# Replacements in a nanobody designed against RsmD

The target is 16S rRNA (guanine(966)-N(2))-methyltransferase RsmD from Eubacteriales.

Target sequence: MRIIAGRSKGRILESIKGRNTRPTSDKVKEALFNIIQGRIPESIVLDIFAGTGNLGLESLSRGANRAIFIDNDIKAVKTIKRNCYNLGYEKQSEIYRNDAARGLTELSKRDILFDIIFMDPPYGRGYEEPLLQLIYDLNILHNDGIIVIEHDSKTVLPIRIAGLYCYDSRKYGGTGVSFYRKE

Starting nanobody, numbered sequentially along its chain: QVQLVESGGGSVQAGGSLRLSCAASGTTSELRIFGWFRQAPGKEREGVAALRPGRGYTYYADSVKGRFTVSLDNAKNTVYLQMNSLKPEDTALYYCAATDEPYFRRNIFKVFDYWGQGTQVTVSA

Here is the predicted structure of the unmutated complex.
Amino acid sequence: MRIIAGRSKGRILESIKGRNTRPTSDKVKEALFNIIQGRIPESIVLDIFAGTGNLGLESLSRGANRAIFIDNDIKAVKTIKRNCYNLGYEKQSEIYRNDAARGLTELSKRDILFDIIFMDPPYGRGYEEPLLQLIYDLNILHNDGIIVIEHDSKTVLPIRIAGLYCYDSRKYGGTGVSFYRKE
Amino acid sequence: QVQLVESGGGSVQAGGSLRLSCAASGTTSELRIFGWFRQAPGKEREGVAALRPGRGYTYYADSVKGRFTVSLDNAKNTVYLQMNSLKPEDTALYYCAATDEPYFRRNIFKVFDYWGQGTQVTVSA
């Protein structure tokens, strides 16, 4: 997986050792970031189920101000830390080992409003809707912010959940990407 | 290392307009959010308006929404507060403020580190 654009364009991200992970393809990532590119400059980004940090790091390369990464896997956390160090984003990054829901709850205590929240949960585990509900209830999304969810293309997500509205949805083979905002 | 100097205060009759200026100097490249505060005699200082230039986000206290506009001239490092339809209750000492806080927070007015000396606005009935 590589950084596609920005100050780190072309840099290769280290993979998570000992795991067969399927990162977002370069094609899906390029398409996704073309859709949201106007939202990236000076943004505050949250990357949950961060894996290698692929989406949060791409955002930093394209001019995001800060990125917070959450993953419950210690190997993923170590990989994100290495990638942040190698790319020079240590001072722009916070990296937490935590369960997604618990991590979101802890972040809500800091009174932060995110501009972009990425979610790439394991497919078929039912994380999407409960986490969308939680993000809304915790009031951690800026009123102009968005949530970007990668999911199995066969998964049907609701057009509305809590006060969130799915304003765009795309398919890229077996991968779906859905975009939510506050109504 | 950051210095904020307000100007443009004065006296005006109700219904009038004033534009406050805040010239920022020193190590200004890390500043992320600018704000205006006011303090009326015998009252606590309150947030009036805030601007996050990098995102174009603005916030206004309910009491001034629709009447006041905050803006930034990057070339001059100067923040403005355009105050229209002024009321006697707008009478106060107005302060410019700034911060390098990276996070936009629900209570935007609690993060400011750098403060000007203030400029007086007086609105007569």

All structures and binding effects described here are computed, not measured.

## Round 1: F104W

Binder F104, in CDR3, forms a backbone-to-backbone hydrogen bond with target L113 and rests against target H142. With F104W installed, the nanobody is predicted to be a superior binder, and it becomes the current lead.

W104 keeps both contacts and also packs against L113. The larger ring probably covers this patch more fully.

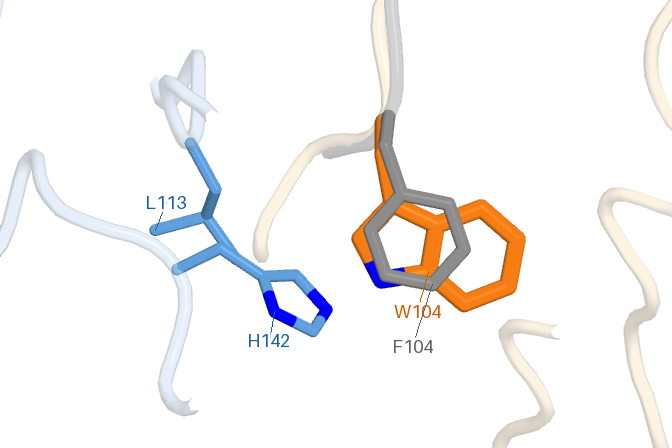
F104W beside target L113 and H142, with the old side chain gray, the new one orange and target residues blue. Dashes in these pictures mark polar contacts in a single prediction; the text goes by what most predictions agree on, which may be fewer bonds.

## Round 2: G54D+R55G

In CDR2, binder G54 only grazes target E42. Binder R55 hydrogen-bonds to the target backbone at R39 and P41, lies against E42 and S43, and forms a salt bridge with D115. The G54D+R55G change seems to hurt predicted binding severely.

No reliable bound arrangement emerges. Glycine cannot replace the arginine's contacts, and aspartate may repel E42, but the two effects are not separated.

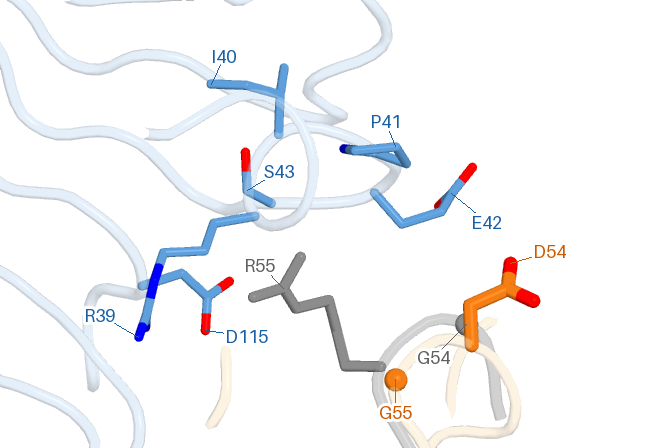
G54D+R55G overlaid on the earlier pose, near target R39, P41, E42 and D115.

## Round 3: G54A+Y103F

Binder G54 scarcely reaches target E42, while binder Y103 contacts target I44, R66, I68 and I112 and hydrogen-bonds to E94. If G54A+Y103F is engineered in, the target is expected to find the nanobody a tighter partner. Both replacements join the current lead.

A54 now sits against E42. F103 retains I44, R66 and I112 but loses I68 and the E94 bond, so the hydroxyl appears dispensable. The gain may come from the added methyl group, the less polar ring among isoleucines, or both.

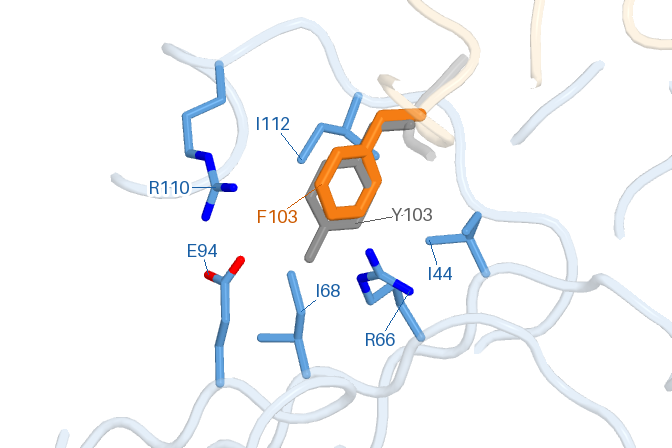
Y103F among target I44, R66, I68, E94 and I112.

## Round 4: P102H+R106F

In CDR3, binder P102 leans on target R66. Binder R106 hydrogen-bonds to the target backbone at S108, D111, L138 and N139, lies along D111, L113 and N139, and forms a salt bridge with D111. When P102H+R106F is put into the binder, predicted affinity falls sharply.

H102 adds a hydrogen bond to target N65, and binder R52 gains a salt bridge with target D115, but F106 keeps only the backbone bond to D111. Losing the arginine's polar network probably outweighs these gains, although H102 may also carry a cost.

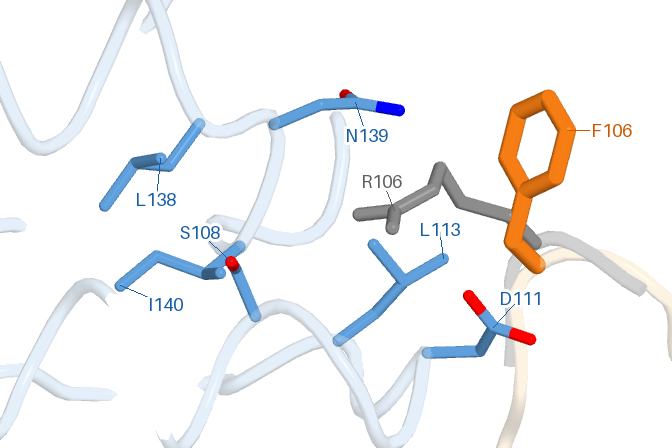
R106F with target S108, D111, L113, L138 and N139.

## Round 5: Y57F+R105Y

Binder Y57, in CDR2, hydrogen-bonds to target D115 and rests on D115 and H142. Binder R105, in CDR3, bonds to the backbone of target R110 and contacts D111. Modelled binding of the Y57F+R105Y variant shows a large loss relative to the current lead.

F57 keeps its packing and Y105 lies against target R110, D111 and I112, but both hydrogen bonds disappear. Ring contacts apparently do not compensate, and either replacement could be responsible.

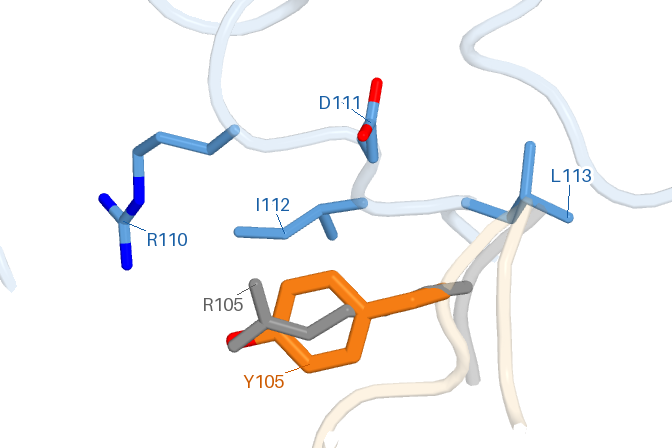
R105Y beside target R110, D111, I112 and L113.

## Round 6: R32K+R106K

Binder R32, in CDR1, only brushes target E42 and N65. Binder R106 holds its network around target S108, D111, L113, L138 and N139. With R32K+R106K installed, the design is predicted to bind better, and both replacements are carried forward.

K32 forms a salt bridge with E42. K106 gives up the hydrogen bonds to S108 and N139 but keeps the rest, including the D111 salt bridge. Binder P102 also gains contact with target I44 and N65. The new charge pair plausibly contributes, though neither lysine is tested alone.

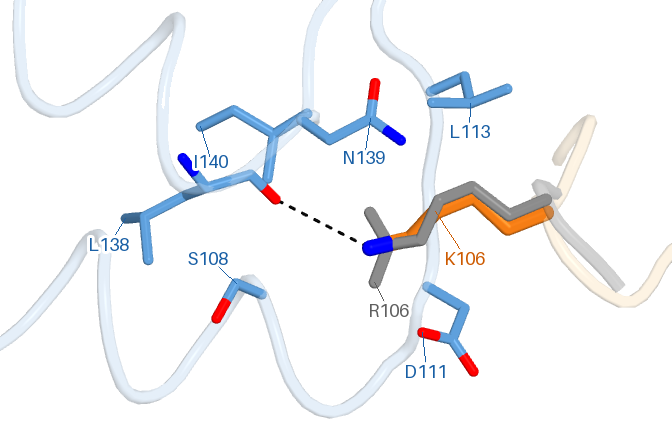
R106K with target S108, D111, L113, L138 and N139.

## Round 7: R55Y+F103S

Binder R55 links target D115 to the target backbone at R39 and P41, and binder F103 covers target I44, R66 and I112. The R55Y+F103S change appears to do great harm to computed binding.

The variant cannot be placed on the target with confidence. Tyrosine lacks the positive charge and serine the hydrophobic surface, so two anchors are probably weakened together.

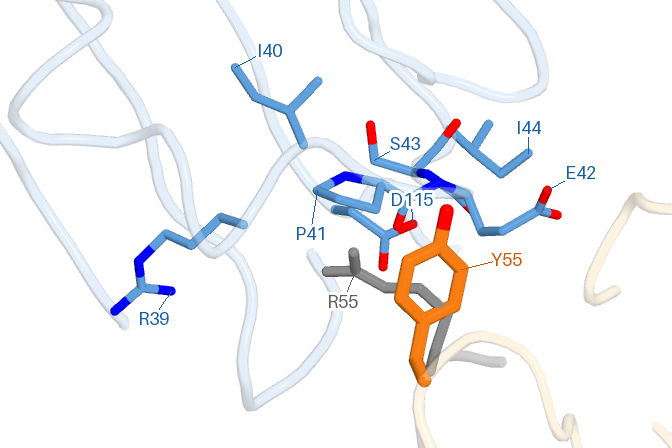
R55Y overlaid on the earlier pose, near target R39, P41, E42, S43 and D115.

## Round 8: R55I

This replacement alters only binder R55, the partner of target R39, P41, E42, S43 and D115. If R55I is introduced, the target is expected to find the binder a far looser partner.

Again, no dependable complex is obtained. This round isolates position 55, and suggests that a short, branched hydrocarbon cannot substitute for arginine's reach, charge and hydrogen-bond donors.

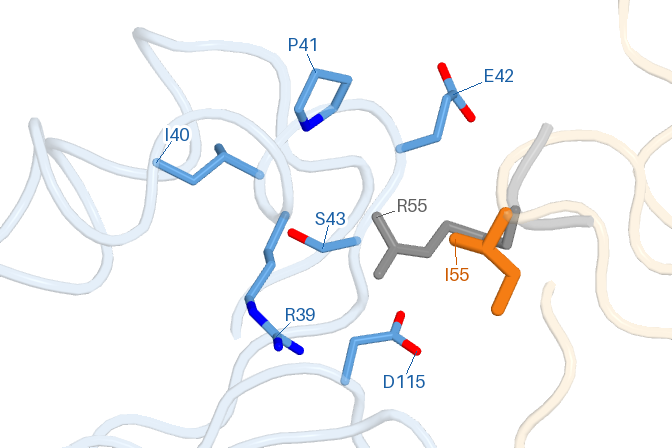
R55I overlaid on the earlier pose, near target R39, P41, E42, S43 and D115.

## Round 9: R105S+K106R

Binder R105 bonds to the backbone of target R110, close to that residue's like charge, and touches D111 and I112. Binder K106 engages target D111, L113, L138 and N139. When R105S+K106R is put into the binder, predicted affinity roughly holds, and the current lead is retained.

S105 bonds to the D111 backbone and R106 restores the bonds to target S108 and N139, while binder K32 loses its salt bridge with target E42. Gains and losses may cancel, and either basic residue seems acceptable at position 106.

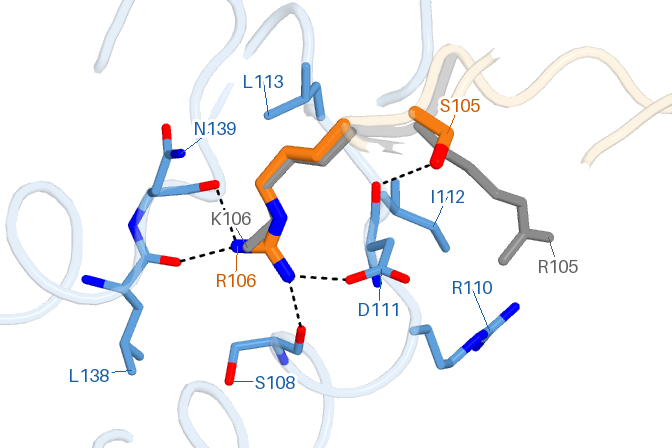
R105S+K106R with target S108, R110, D111, L138 and N139.

## Round 10: R55Q+N107H

Binder R55 pairs with target D115 and bonds to the backbone of R39 and P41, whereas binder N107, in CDR3, hardly meets target D111. For the R55Q+N107H variant, the computed result is a large loss of binding against the current lead.

Q55 bonds to the target backbone at P41 and E42, and H107 to D111. Binder R52 switches its salt bridge from target E42 to D115, and binder K106 loses its bridge with D111. Neutral hydrogen bonds seem a poor exchange for charge pairs, though H107 may share the responsibility.

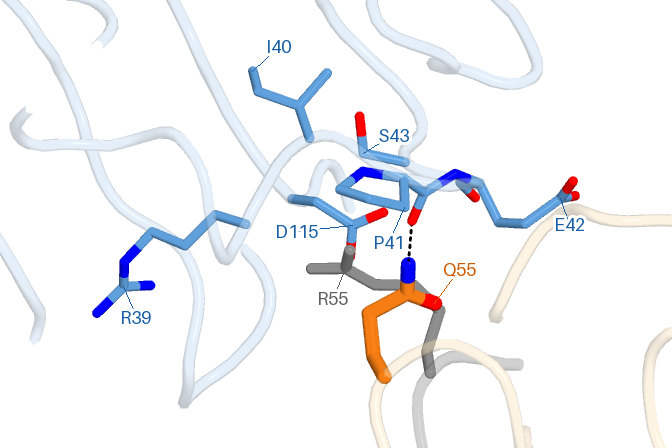
R55Q beside target R39, P41, E42, S43 and D115.

## Round 11: F103L+N107K

Binder F103 sits against target I44, R66 and I112, and binder N107 skims target D111. With F103L+N107K installed, the nanobody is predicted to be a far inferior binder.

L103 keeps both isoleucine contacts but loses R66, which forms a salt bridge with binder E101. The K107 backbone bonds to D111. Leucine may fill the patch less well than a flat ring, but its effect is not isolated.

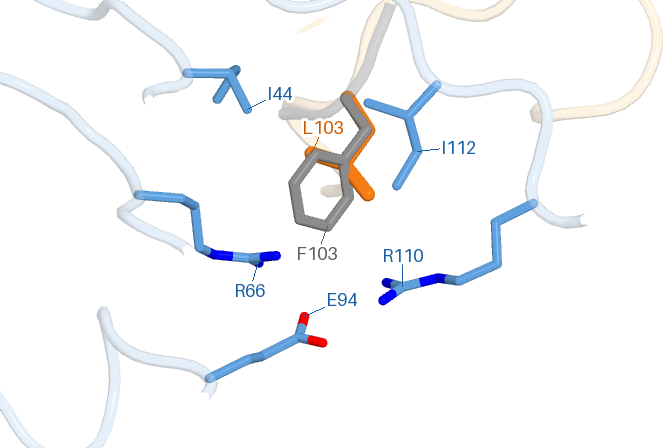
F103L among target I44, R66, E94, R110 and I112.

## Round 12: K32R+A54Y

Binder K32 forms a salt bridge with target E42, which binder A54 also touches. The K32R+A54Y change seems to hurt modelled binding greatly.

R32 loses the bridge, while Y54 still contacts E42. Binder P102 loses target I44 and N65, and binder F103 gains target I68. Reversing the contact gains of round 6 probably matters, and tyrosine's bulk may add a penalty that the contacts do not reveal.

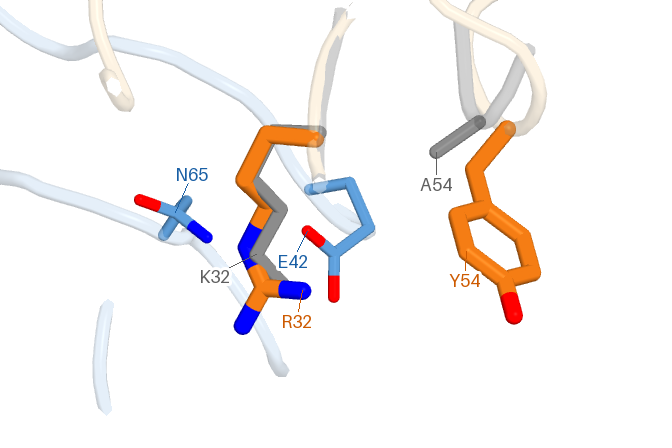
K32R+A54Y beside target E42 and N65.

## Round 13: Y57L+F103Q

Binder Y57 engages target D115 and H142, and binder F103 covers target I44, R66 and I112. If Y57L+F103Q is engineered in, the target is expected to find the nanobody a much looser partner.

The bound position is too uncertain to assign contacts. Leucine's side chain cannot hydrogen-bond to D115, and polar glutamine probably suits the isoleucines poorly.

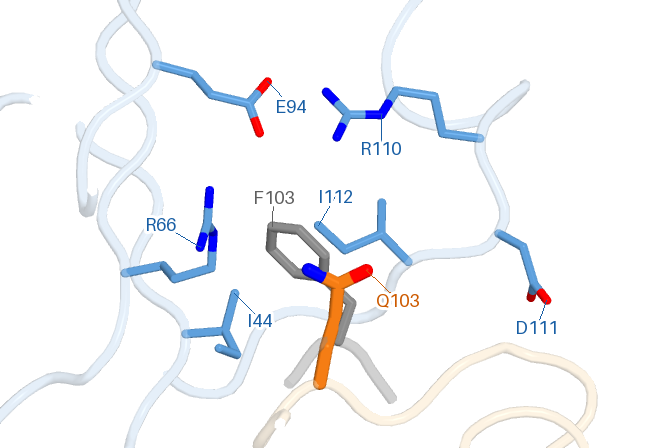
F103Q with target I44, R66, E94 and I112.

## Round 14: Y57S+F103S

Serine replaces the same two binder rings, Y57 at target D115 and H142, and F103 at target I44, R66 and I112. When Y57S+F103S is put into the binder, predicted affinity drops steeply.

S57 only grazes target H142 and D144, and S103 scarcely reaches I44. Binder R52 and R55 lose their contacts with target E42, although new ones appear, including a hydrogen bond from binder W104 to H142. The serines are probably too small to maintain the packing.

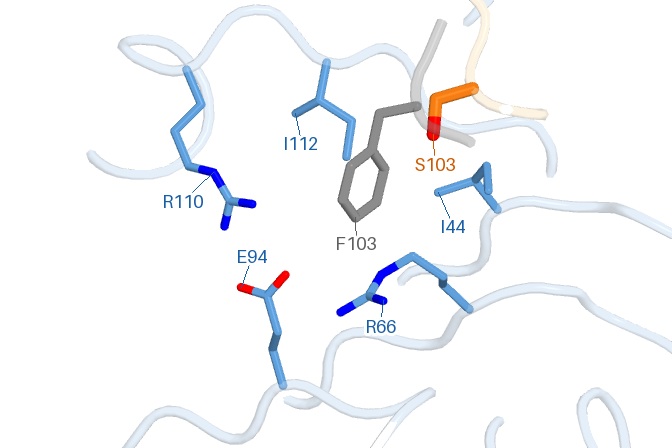
F103S among target I44, R66, E94, R110 and I112.

## Round 15: Y57R+N107R

Binder Y57 bonds to target D115 and rests on H142, while binder N107 has only marginal contact with target D111. Computed binding of the Y57R+N107R variant shows a large loss relative to the current lead.

R57 forms salt bridges with target D115 and D144 and a hydrogen bond to H142, and the backbones of binder K106 and R107 gain bonds to D111. These favorable-looking contacts do not explain the result.

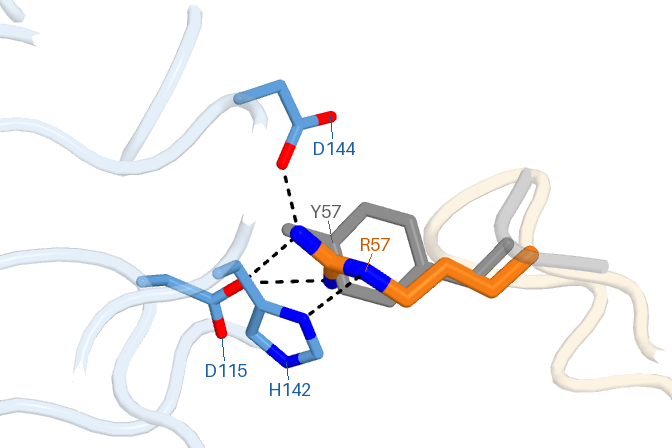
Y57R beside target D115, H142 and D144.

## Final design: R32K+G54A+Y103F+F104W+R106K

The best design is the lead from round 6, which is predicted to bind far better than the starting nanobody.

Final sequence: QVQLVESGGGSVQAGGSLRLSCAASGTTSELKIFGWFRQAPGKEREGVAALRPARGYTYYADSVKGRFTVSLDNAKNTVYLQMNSLKPEDTALYYCAATDEPFWRKNIFKVFDYWGQGTQVTVSA

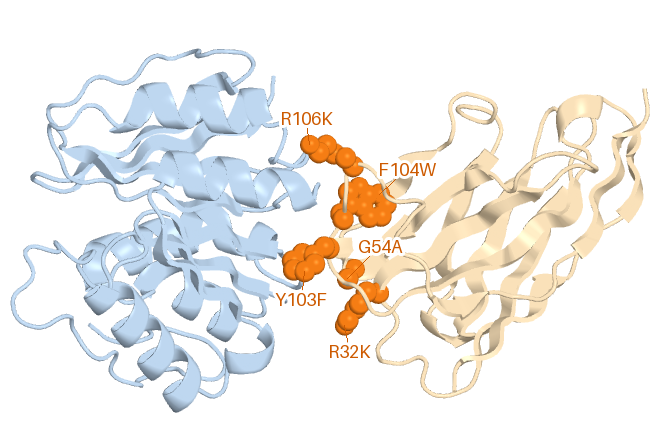
The final complex, with the target pale blue, the binder pale orange and side chains that differ from the start as orange spheres.

## What the predictions favor

The predictions favor basic binder residues placed at specific target acids: R55 at D115, K32 and R52 at E42, and lysine or arginine at position 106 against D111. The evidence is clearest for R55, which also bonds to the target backbone. Every variant lacking it fares far worse, including a single replacement.

They also favor three aromatic binder residues: Y57, with its hydroxyl at target D115; F103, across target I44, R66 and I112; and W104, beside target L113 and H142. Only W104 has a benefit demonstrated in isolation. Alanine suits binder position 54, and position 105 tolerates serine when paired with R106.

The changes to avoid are removing the charge at binder position 55 or 106, giving up the ring at 57 or 103, and possibly placing an acidic or bulky residue at 54, although most of this rests on paired replacements. Additional salt bridges do not by themselves ensure better predicted binding.